# Editing a minibinder against a Terriglobia adenylyltransferase

The target is a protein adenylyltransferase from a Terriglobia bacterium, possibly just one domain of it. The site is a helical stretch with neighbouring loops, faced by a 63-residue minibinder built on two helices. Nothing here has been made or assayed, so all structures and outcomes are computed.

Target sequence: MPESSDPYTYPGTDVLRNVLDIRDAGQLAAFEANATAARLIELDERPLVGQFDVTHLKSIHQHIFQDVYQWAGELRTVNISKGGHLFGVAAFIGPALQEVLRKLSEEHHLRALDARRFATRAGHYMSEINAIHPFRDGNGRTQREFTRELAVQAGFVIDWSRVAREQMTAASMESFKTGDSSEMAALIRLSMR

Starting binder: MKKRKKRKKRRELVRIFIPIYKTLFRLFIFLFKNGKNPELFEEFIGIQNDLIKDFKKYLKELE

Computed backbone of the complex, before any changes:
Amino acid sequence: MPESSDPYTYPGTDVLRNVLDIRDAGQLAAFEANATAARLIELDERPLVGQFDVTHLKSIHQHIFQDVYQWAGELRTVNISKGGHLFGVAAFIGPALQEVLRKLSEEHHLRALDARRFATRAGHYMSEINAIHPFRDGNGRTQREFTRELAVQAGFVIDWSRVAREQMTAASMESFKTGDSSEMAALIRLSMR
Amino acid sequence: MKKRKKRKKRRELVRIFIPIYKTLFRLFIFLFKNGKNPELFEEFIGIQNDLIKDFKKYLKELE
């Protein structure tokens, strides 16, 4: 399938197109980590103001990745998968995300909950967004920042450094495969100060 | 040090650090594009990673 390729990658590679035209996977990973770290520090000090809707989620992704990808803040246009399981179908990302975030709004953005219930419900919404996987890349960092900002508004402090990345990955995979977000909730509770 | 003073100092440090870091990042981009030397890329990104790591450590002391 020589003409069938992911428009996000350089031809014949898995390397994402980027603003520096870096073609080496290791170099891109190092550049991305460096550039996004600064933007995450900015958000830690001044979270984005928004309504926790699709626009808010997209603006978080844009802020984090604006120095790396020209498509920062844009919903993906291709299907992607992990471990043989397809994430949300690209054509339906917008409507699916709107429905998840509408339900979050109906639940009053998880305000007035104790820490345990906040973690349980935040784990649910984080897992629902993860199953959609709205962006071509950067979904994990975007989801964690969205959840952190939601927590701040609800009166909690999340410190993601209290949870190993491997634990987050495993919890995300478990919820994706089984629909059970209890491990995600436990990790959110562990990250709360 | 009182929490209020720590938070003010933390915000001030971020306001100073981020522009400097971005300027160094632009210099790195310029050198990479004009030199295209893989060894220089790895060395500069390593320096930048050490810088951001050290800054995060200082910010944590001010929580």
């Amino acid at each position: 399938m020589p003409e069938s390729s992911d428009p996000y990658t350089y031809p014949g590679t898995d390397v994402l197109r980027n603003v520096l035209d870096i073609r080496d996977a290791g170099q891109l990973a190092a550049f991305e980590a460096n550039a996004t770290a600064a933007r995450l520090i900015e958000l830690d000090e001044r979270p984005l103001v928004g309504q926790f809707d699709v626009t808010h989620l997209k603006s978080i992704h844009q802020h984090i990745f604006q120095d790396v990808y020209q498509w920062a803040g844009e919903l993906r246009t291709v299907n992607i998968s992990k471990g043989g399981h397809l994430f949300g179908v690209a054509a339906f990302i917008g409507p699916a995300l709107q429905e998840v975030l509408r339900k979050l709004s109906e639940e009053h953005h998880l305000r007035a909950l104790d820490a345990r219930r906040f973690a349980t419900r935040a784990g649910h919404y984080m897992s629902e967004i993860n199953a959609i996987h709205p962006f071509r890349d950067g979904n994990g960092r975007t989801q964690r920042e969205f959840t952190r900002e939601l927590a701040v508004q609800a009166g909690f402090v999340i410190d993601w450094s209290r949870v190993a990345r491997e634990q987050m990955t495993a919890a995300s995979m478990e919820s994706f495969k089984t629909g059970d977000s209890s491990e995600m909730a436990a990790l959110i509770r562990l990250s709360m100060r | 040090m009182k929490k209020r003073k720590k938070r003010k100092k933390r915000r001030e440090l971020v306001r100073i650090f981020i522009p400097i870091y971005k300027t160094l990042f632009r210099l790195f981009i310029f050198l990479f594009k004009n030199g295209k030397n893989p060894e220089l890329f790895e060395e500069f990104i390593g320096i930048q990673n050490d810088l951001i790591k050290d800054f995060k450590k200082y910010l944590k002391e001010l929580e």

Edits always refer to binder residues, and the starting design serves as the current lead until a variant replaces it.

## The two helices on the target face

Trial 1 makes I18N and F25A. Honestly, the mutant looks like a step backward in predicted binding. Binder I18 lies against target A38, I41 and E42, and binder F25 against target F31, N34 and A35. With one turned polar and the other truncated, no reliable pose emerges, plausibly because too much nonpolar surface is gone.

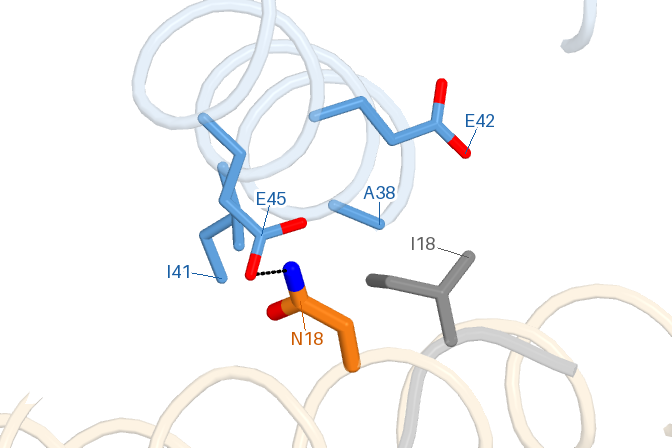
I18N by target A38, I41, E42 and E45, with the old side chain gray, the new one orange and target residues blue. These views use one predicted model apiece and draw its polar contacts as dashes; the text follows the consensus of the predictions, so the two can differ.

Trial 2's F25L, I29V, Q48E and E63L variant should bind about as well as the current lead, which stays. Binder L25 keeps target F31 and trades N34 and A35 for D67, while binder V29 still meets target L20. The binder's E63 salt bridge to target R193 disappears, but its F28 gains target L20, so gains and losses may cancel.

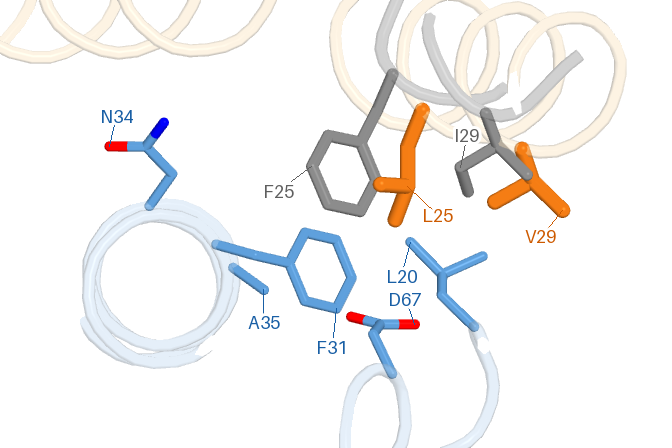
F25L and I29V near target L20, F31, N34, A35 and D67.

In trial 3, the combination of F32Y, E43I, I45V and Q48E is likely beneficial for binding, and it becomes the current lead. Binder Y32 spans target L20 and I22, where phenylalanine reached only I22. Binder V45 keeps target A30 and adds a backbone hydrogen bond to N34, which binder E48 now rests against. Binder I43 makes no lasting contact. No single edit can take the credit.

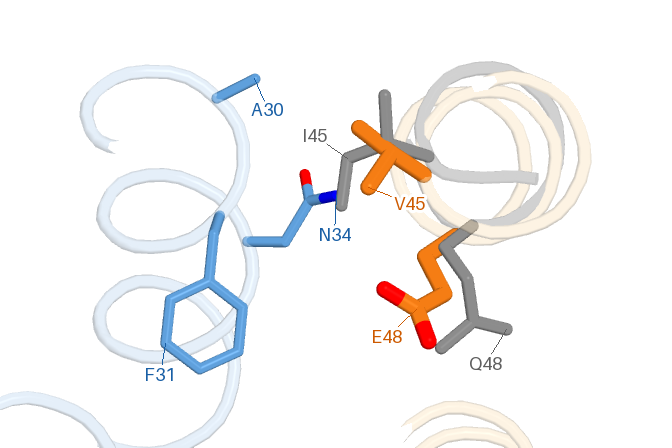
I45V and Q48E beside target A30, F31 and N34.

## The interface core and its edges

Trial 4's R11Y and F28Y change is predicted to hurt binding. Binder R11 only grazes target E45, whereas binder F28 sits against target L20 and F31. The variant has no dependable pose. A hydroxyl may suit that greasy patch poorly, though losing the arginine could also matter.

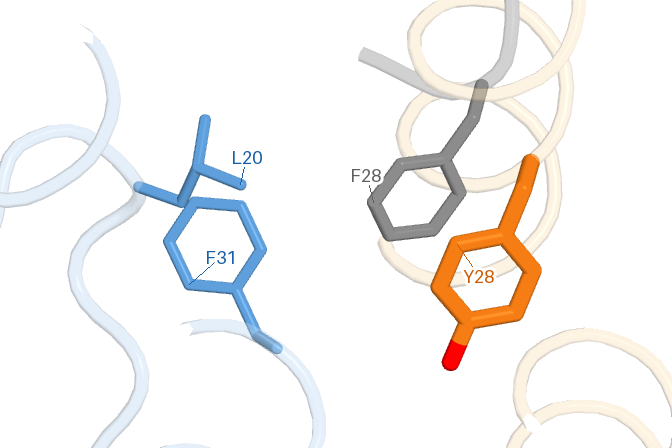
F28Y next to target L20 and F31.

Given R11E and V45F, trial 5 is expected to fall far short of the current lead. Its placement is uncertain. A phenyl ring may not fit where binder V45 approaches target A30 and N34, and the new glutamate could repel target E45.

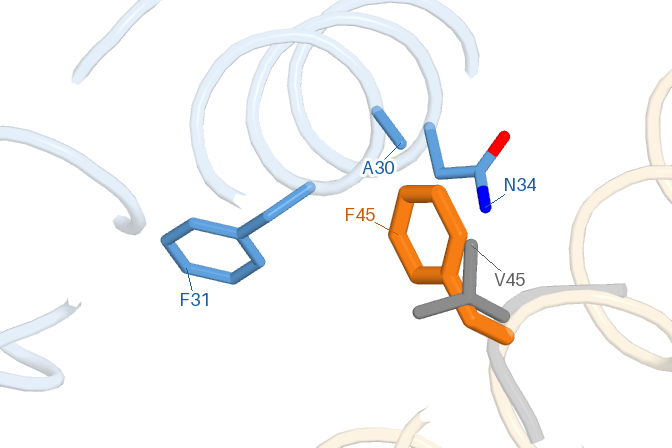
V45F by target A30, F31 and N34.

Trial 6 pairs I18V with E42A. Honestly, the prediction looks like a large step backward. Binder I18 contacts target I41 and E42, while the binder's own E42 merely brushes target Q27. Valine may be too short to fill the space, but without a trustworthy pose that remains a guess.

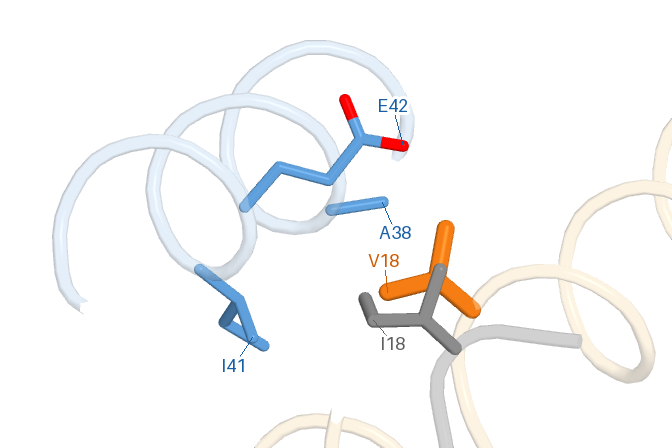
I18V near target A38, I41 and E42.

Trial 7's K22S and E42L variant should bind far less tightly than the current lead. Binder K22 forms a salt bridge with target E42, despite the like charge of target R39 nearby. Serine cannot replace that bridge, which may explain why no convincing pose is found, although binder position 42 changes too.

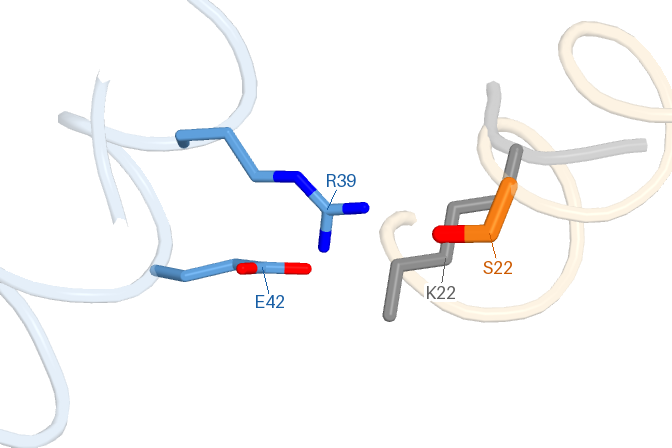
K22S with target R39 and E42.

In trial 8, the set I18Y, F41N, E48T and K60M is likely very detrimental to binding. The complex cannot be modelled confidently. Tyrosine may crowd target I41 and E42, and asparagine removes the ring lying on target I22 and Q27. The edits also disturb binder E48's contact with target N34 and remove binder K60's bonds to target D159 and S161.

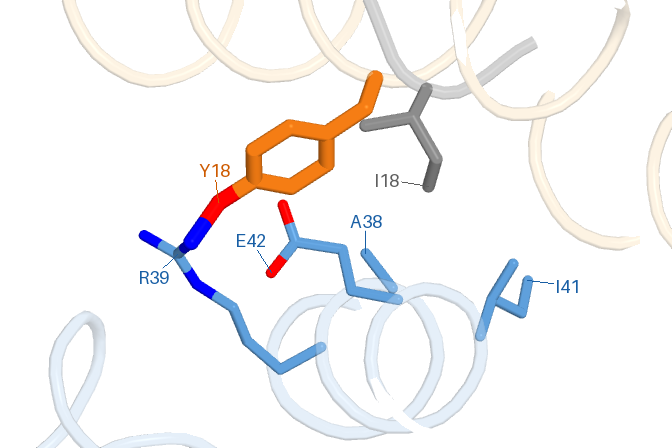
I18Y among target A38, R39, I41 and E42.

## Around target N34 and F31

Trial 9's P38T and N49T change is predicted to help binding, and both edits carry forward. Binder T49 hydrogen-bonds to target N34, which the asparagine only skims in the preceding lead. Binder I52 also gains target N34 as binder E48 leaves it. Binder T38 hardly reaches target Q27, so any benefit from replacing proline may lie in the helix itself.

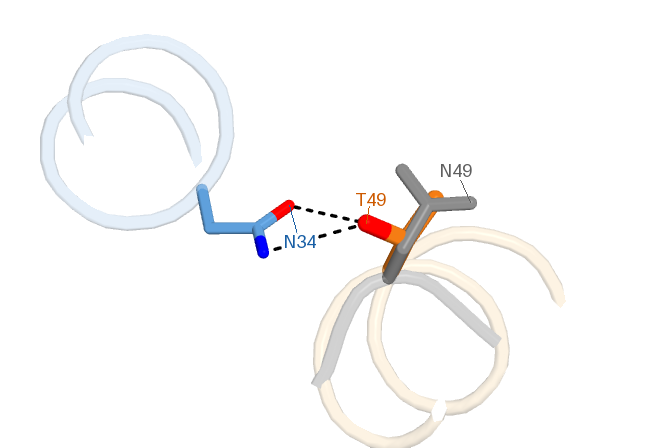
N49T beside target N34.

Given R11K and F25L, trial 10 is expected to fall short of the current lead. Binder L25 keeps target F31 and D67 but loses A35, and binder K11 only grazes target E45, where arginine lay against it. Both swaps preserve the general chemistry but seem to give up reach.

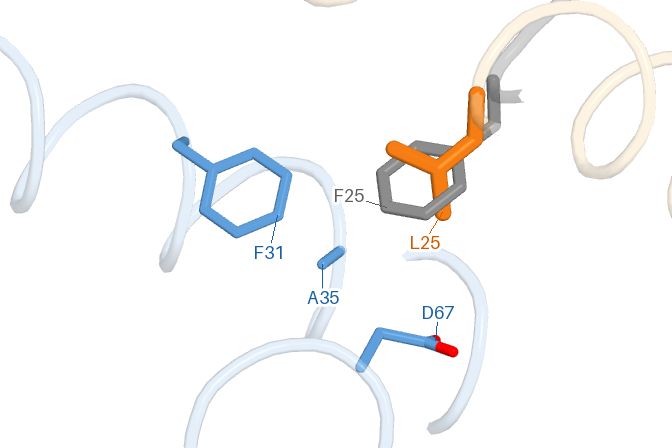
F25L near target F31, A35 and D67.

Trial 11 combines F25I, F28R, F55H and E63Q. Honestly, the mutant looks like a major setback in predicted binding, with no credible pose. The binder loses both rings on target F31, the phenyl on target I41 and the salt bridge to target R193. Arginine's charge is probably unwelcome beside target F31.

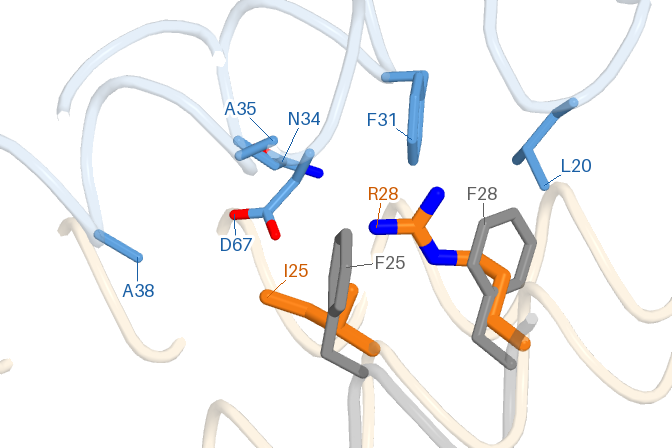
F25I and F28R, with the variant laid onto the earlier design's pose, near target L20, F31, A35 and D67.

## Along the target helix, from N34 to E45

Trial 12's I18L and I52V variant should bind much less tightly than the current lead. Binder L18 retains the isoleucine's contacts with target I41 and E42. The shorter binder V52 keeps target A37 but loses N34, making it the likelier culprit.

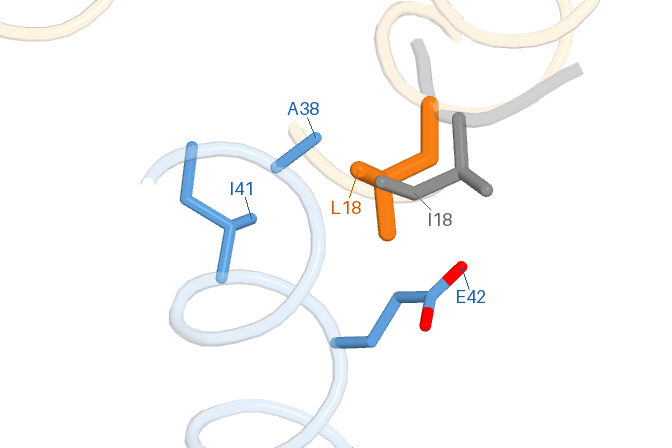
I18L by target A38, I41 and E42.

In trial 13, V14T with K36G is likely beneficial for binding, and the variant becomes the current lead. Binder T14 stays on target E45 but leaves I41, which binder F17 picks up. Binder G36, in the loop, gives up a salt bridge to target D21. Glycine may ease the turn, but the contacts do not explain the gain.

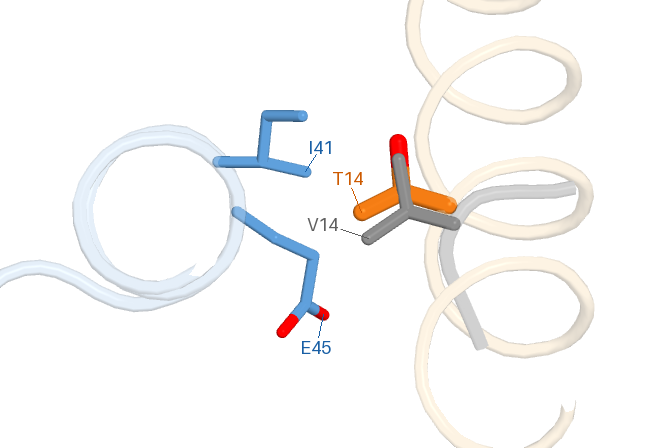
V14T beside target I41 and E45.

Trial 14's I18L and I29V change is predicted to help binding, and both edits are kept. Binder I18 has by now slipped off target I41. Leucine reaches both I41 and E42, while binder F17 withdraws and binder K22 settles against target E42. Binder V29 loses target F31 and only brushes L20. Leucine's presence in this gain strengthens the suspicion of I52V in trial 12.

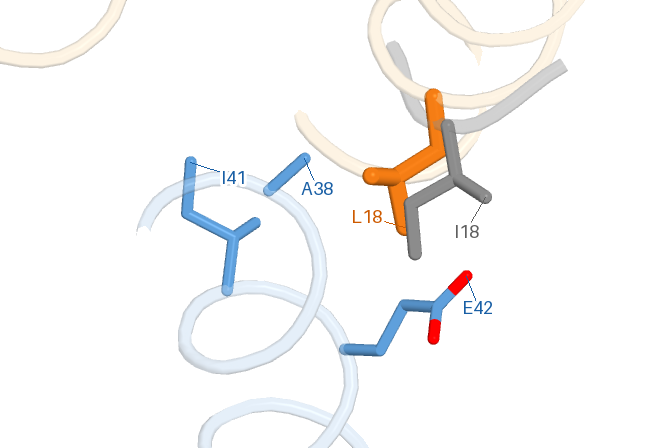
I18L with target A38, I41 and E42.

Given F25L and T49E, trial 15 is expected to fall well below the current lead. Binder L25 holds only target A35, losing F31 and D67, and binder E49 loses threonine's hydrogen bond to target N34. F25L has appeared in a neutral variant and a plainly weaker one, so the glutamate may account for the deeper drop.

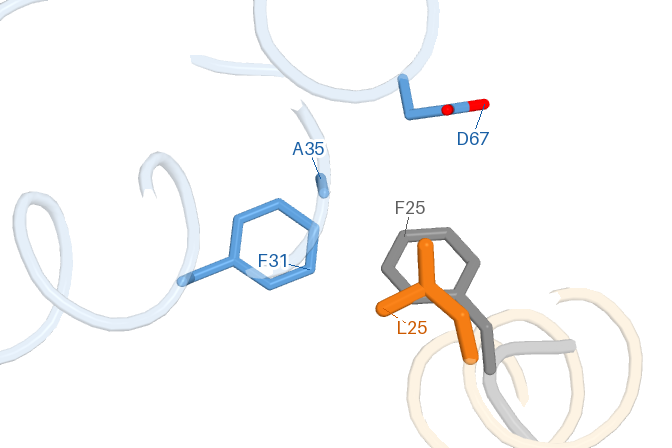
F25L against target F31, A35 and D67.

Trial 16 makes F28Y, K33Q, T49R and I52V. Honestly, the prediction looks like a long step backward. Binder Y28 and Q33 both let go of target L20. Binder R49 loses the hydrogen bond to target N34, and binder V52 again fails to reach that residue. Both patches thin out together, so the blame cannot be divided.

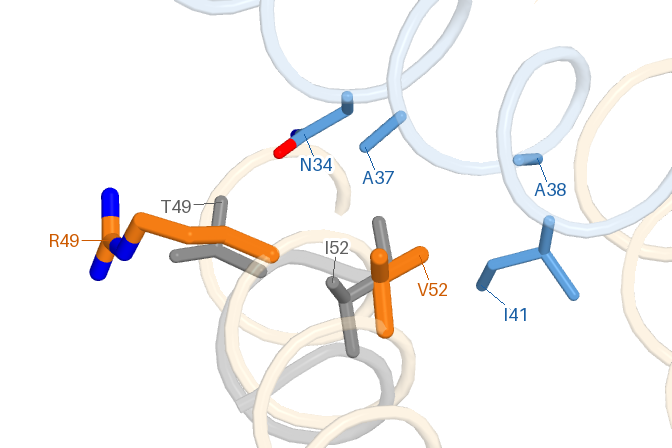
I52V and T49R near target N34, A37, A38 and I41.

## What the target wants

The best design comes from trial 14 and carries V14T, I18L, I29V, F32Y, K36G, P38T, E43I, I45V, Q48E and N49T. Its modelled interface is confident, and it is predicted to bind far better than the start.

Final binder: MKKRKKRKKRRELTRIFLPIYKTLFRLFVFLYKNGGNTELFEIFVGIETDLIKDFKKYLKELE

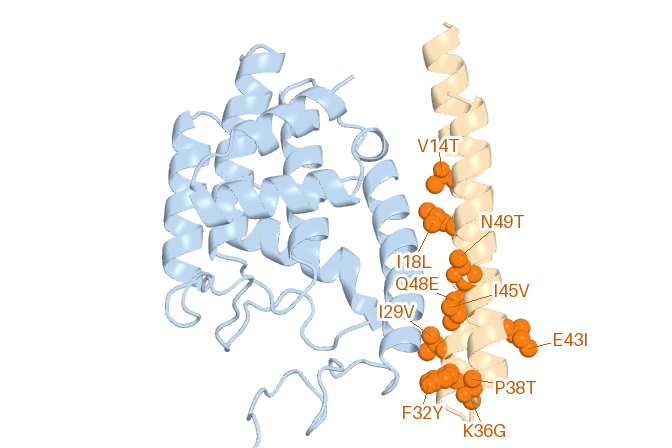
The final complex, with the target pale blue, the binder pale orange and side chains that differ from the start as orange spheres.

The predictions favor an aromatic cluster, binder F25, F28, Y32 and F41, over target L20, I22 and F31. Around target N34 they favor compact binder residues, V45 and the hydrogen-bonding T49, supported by I52 and by Y21's bond to the target backbone. Further along, binder L18 and F55 cover target I41, and binder K22 pairs with target E42.

Every edit came with others, so the cautions are inferences. On the binder, the predictions argue against shrinking F25 or I52, adding polarity at 28 or 41, placing a ring at 45, putting a long charged side chain at 49, or replacing R11 or K22. Position 18 appears to want leucine or isoleucine rather than anything smaller, polar or aromatic. The outlying salt bridges from binder positions 36 and 63 seem more negotiable than the packing at the centre.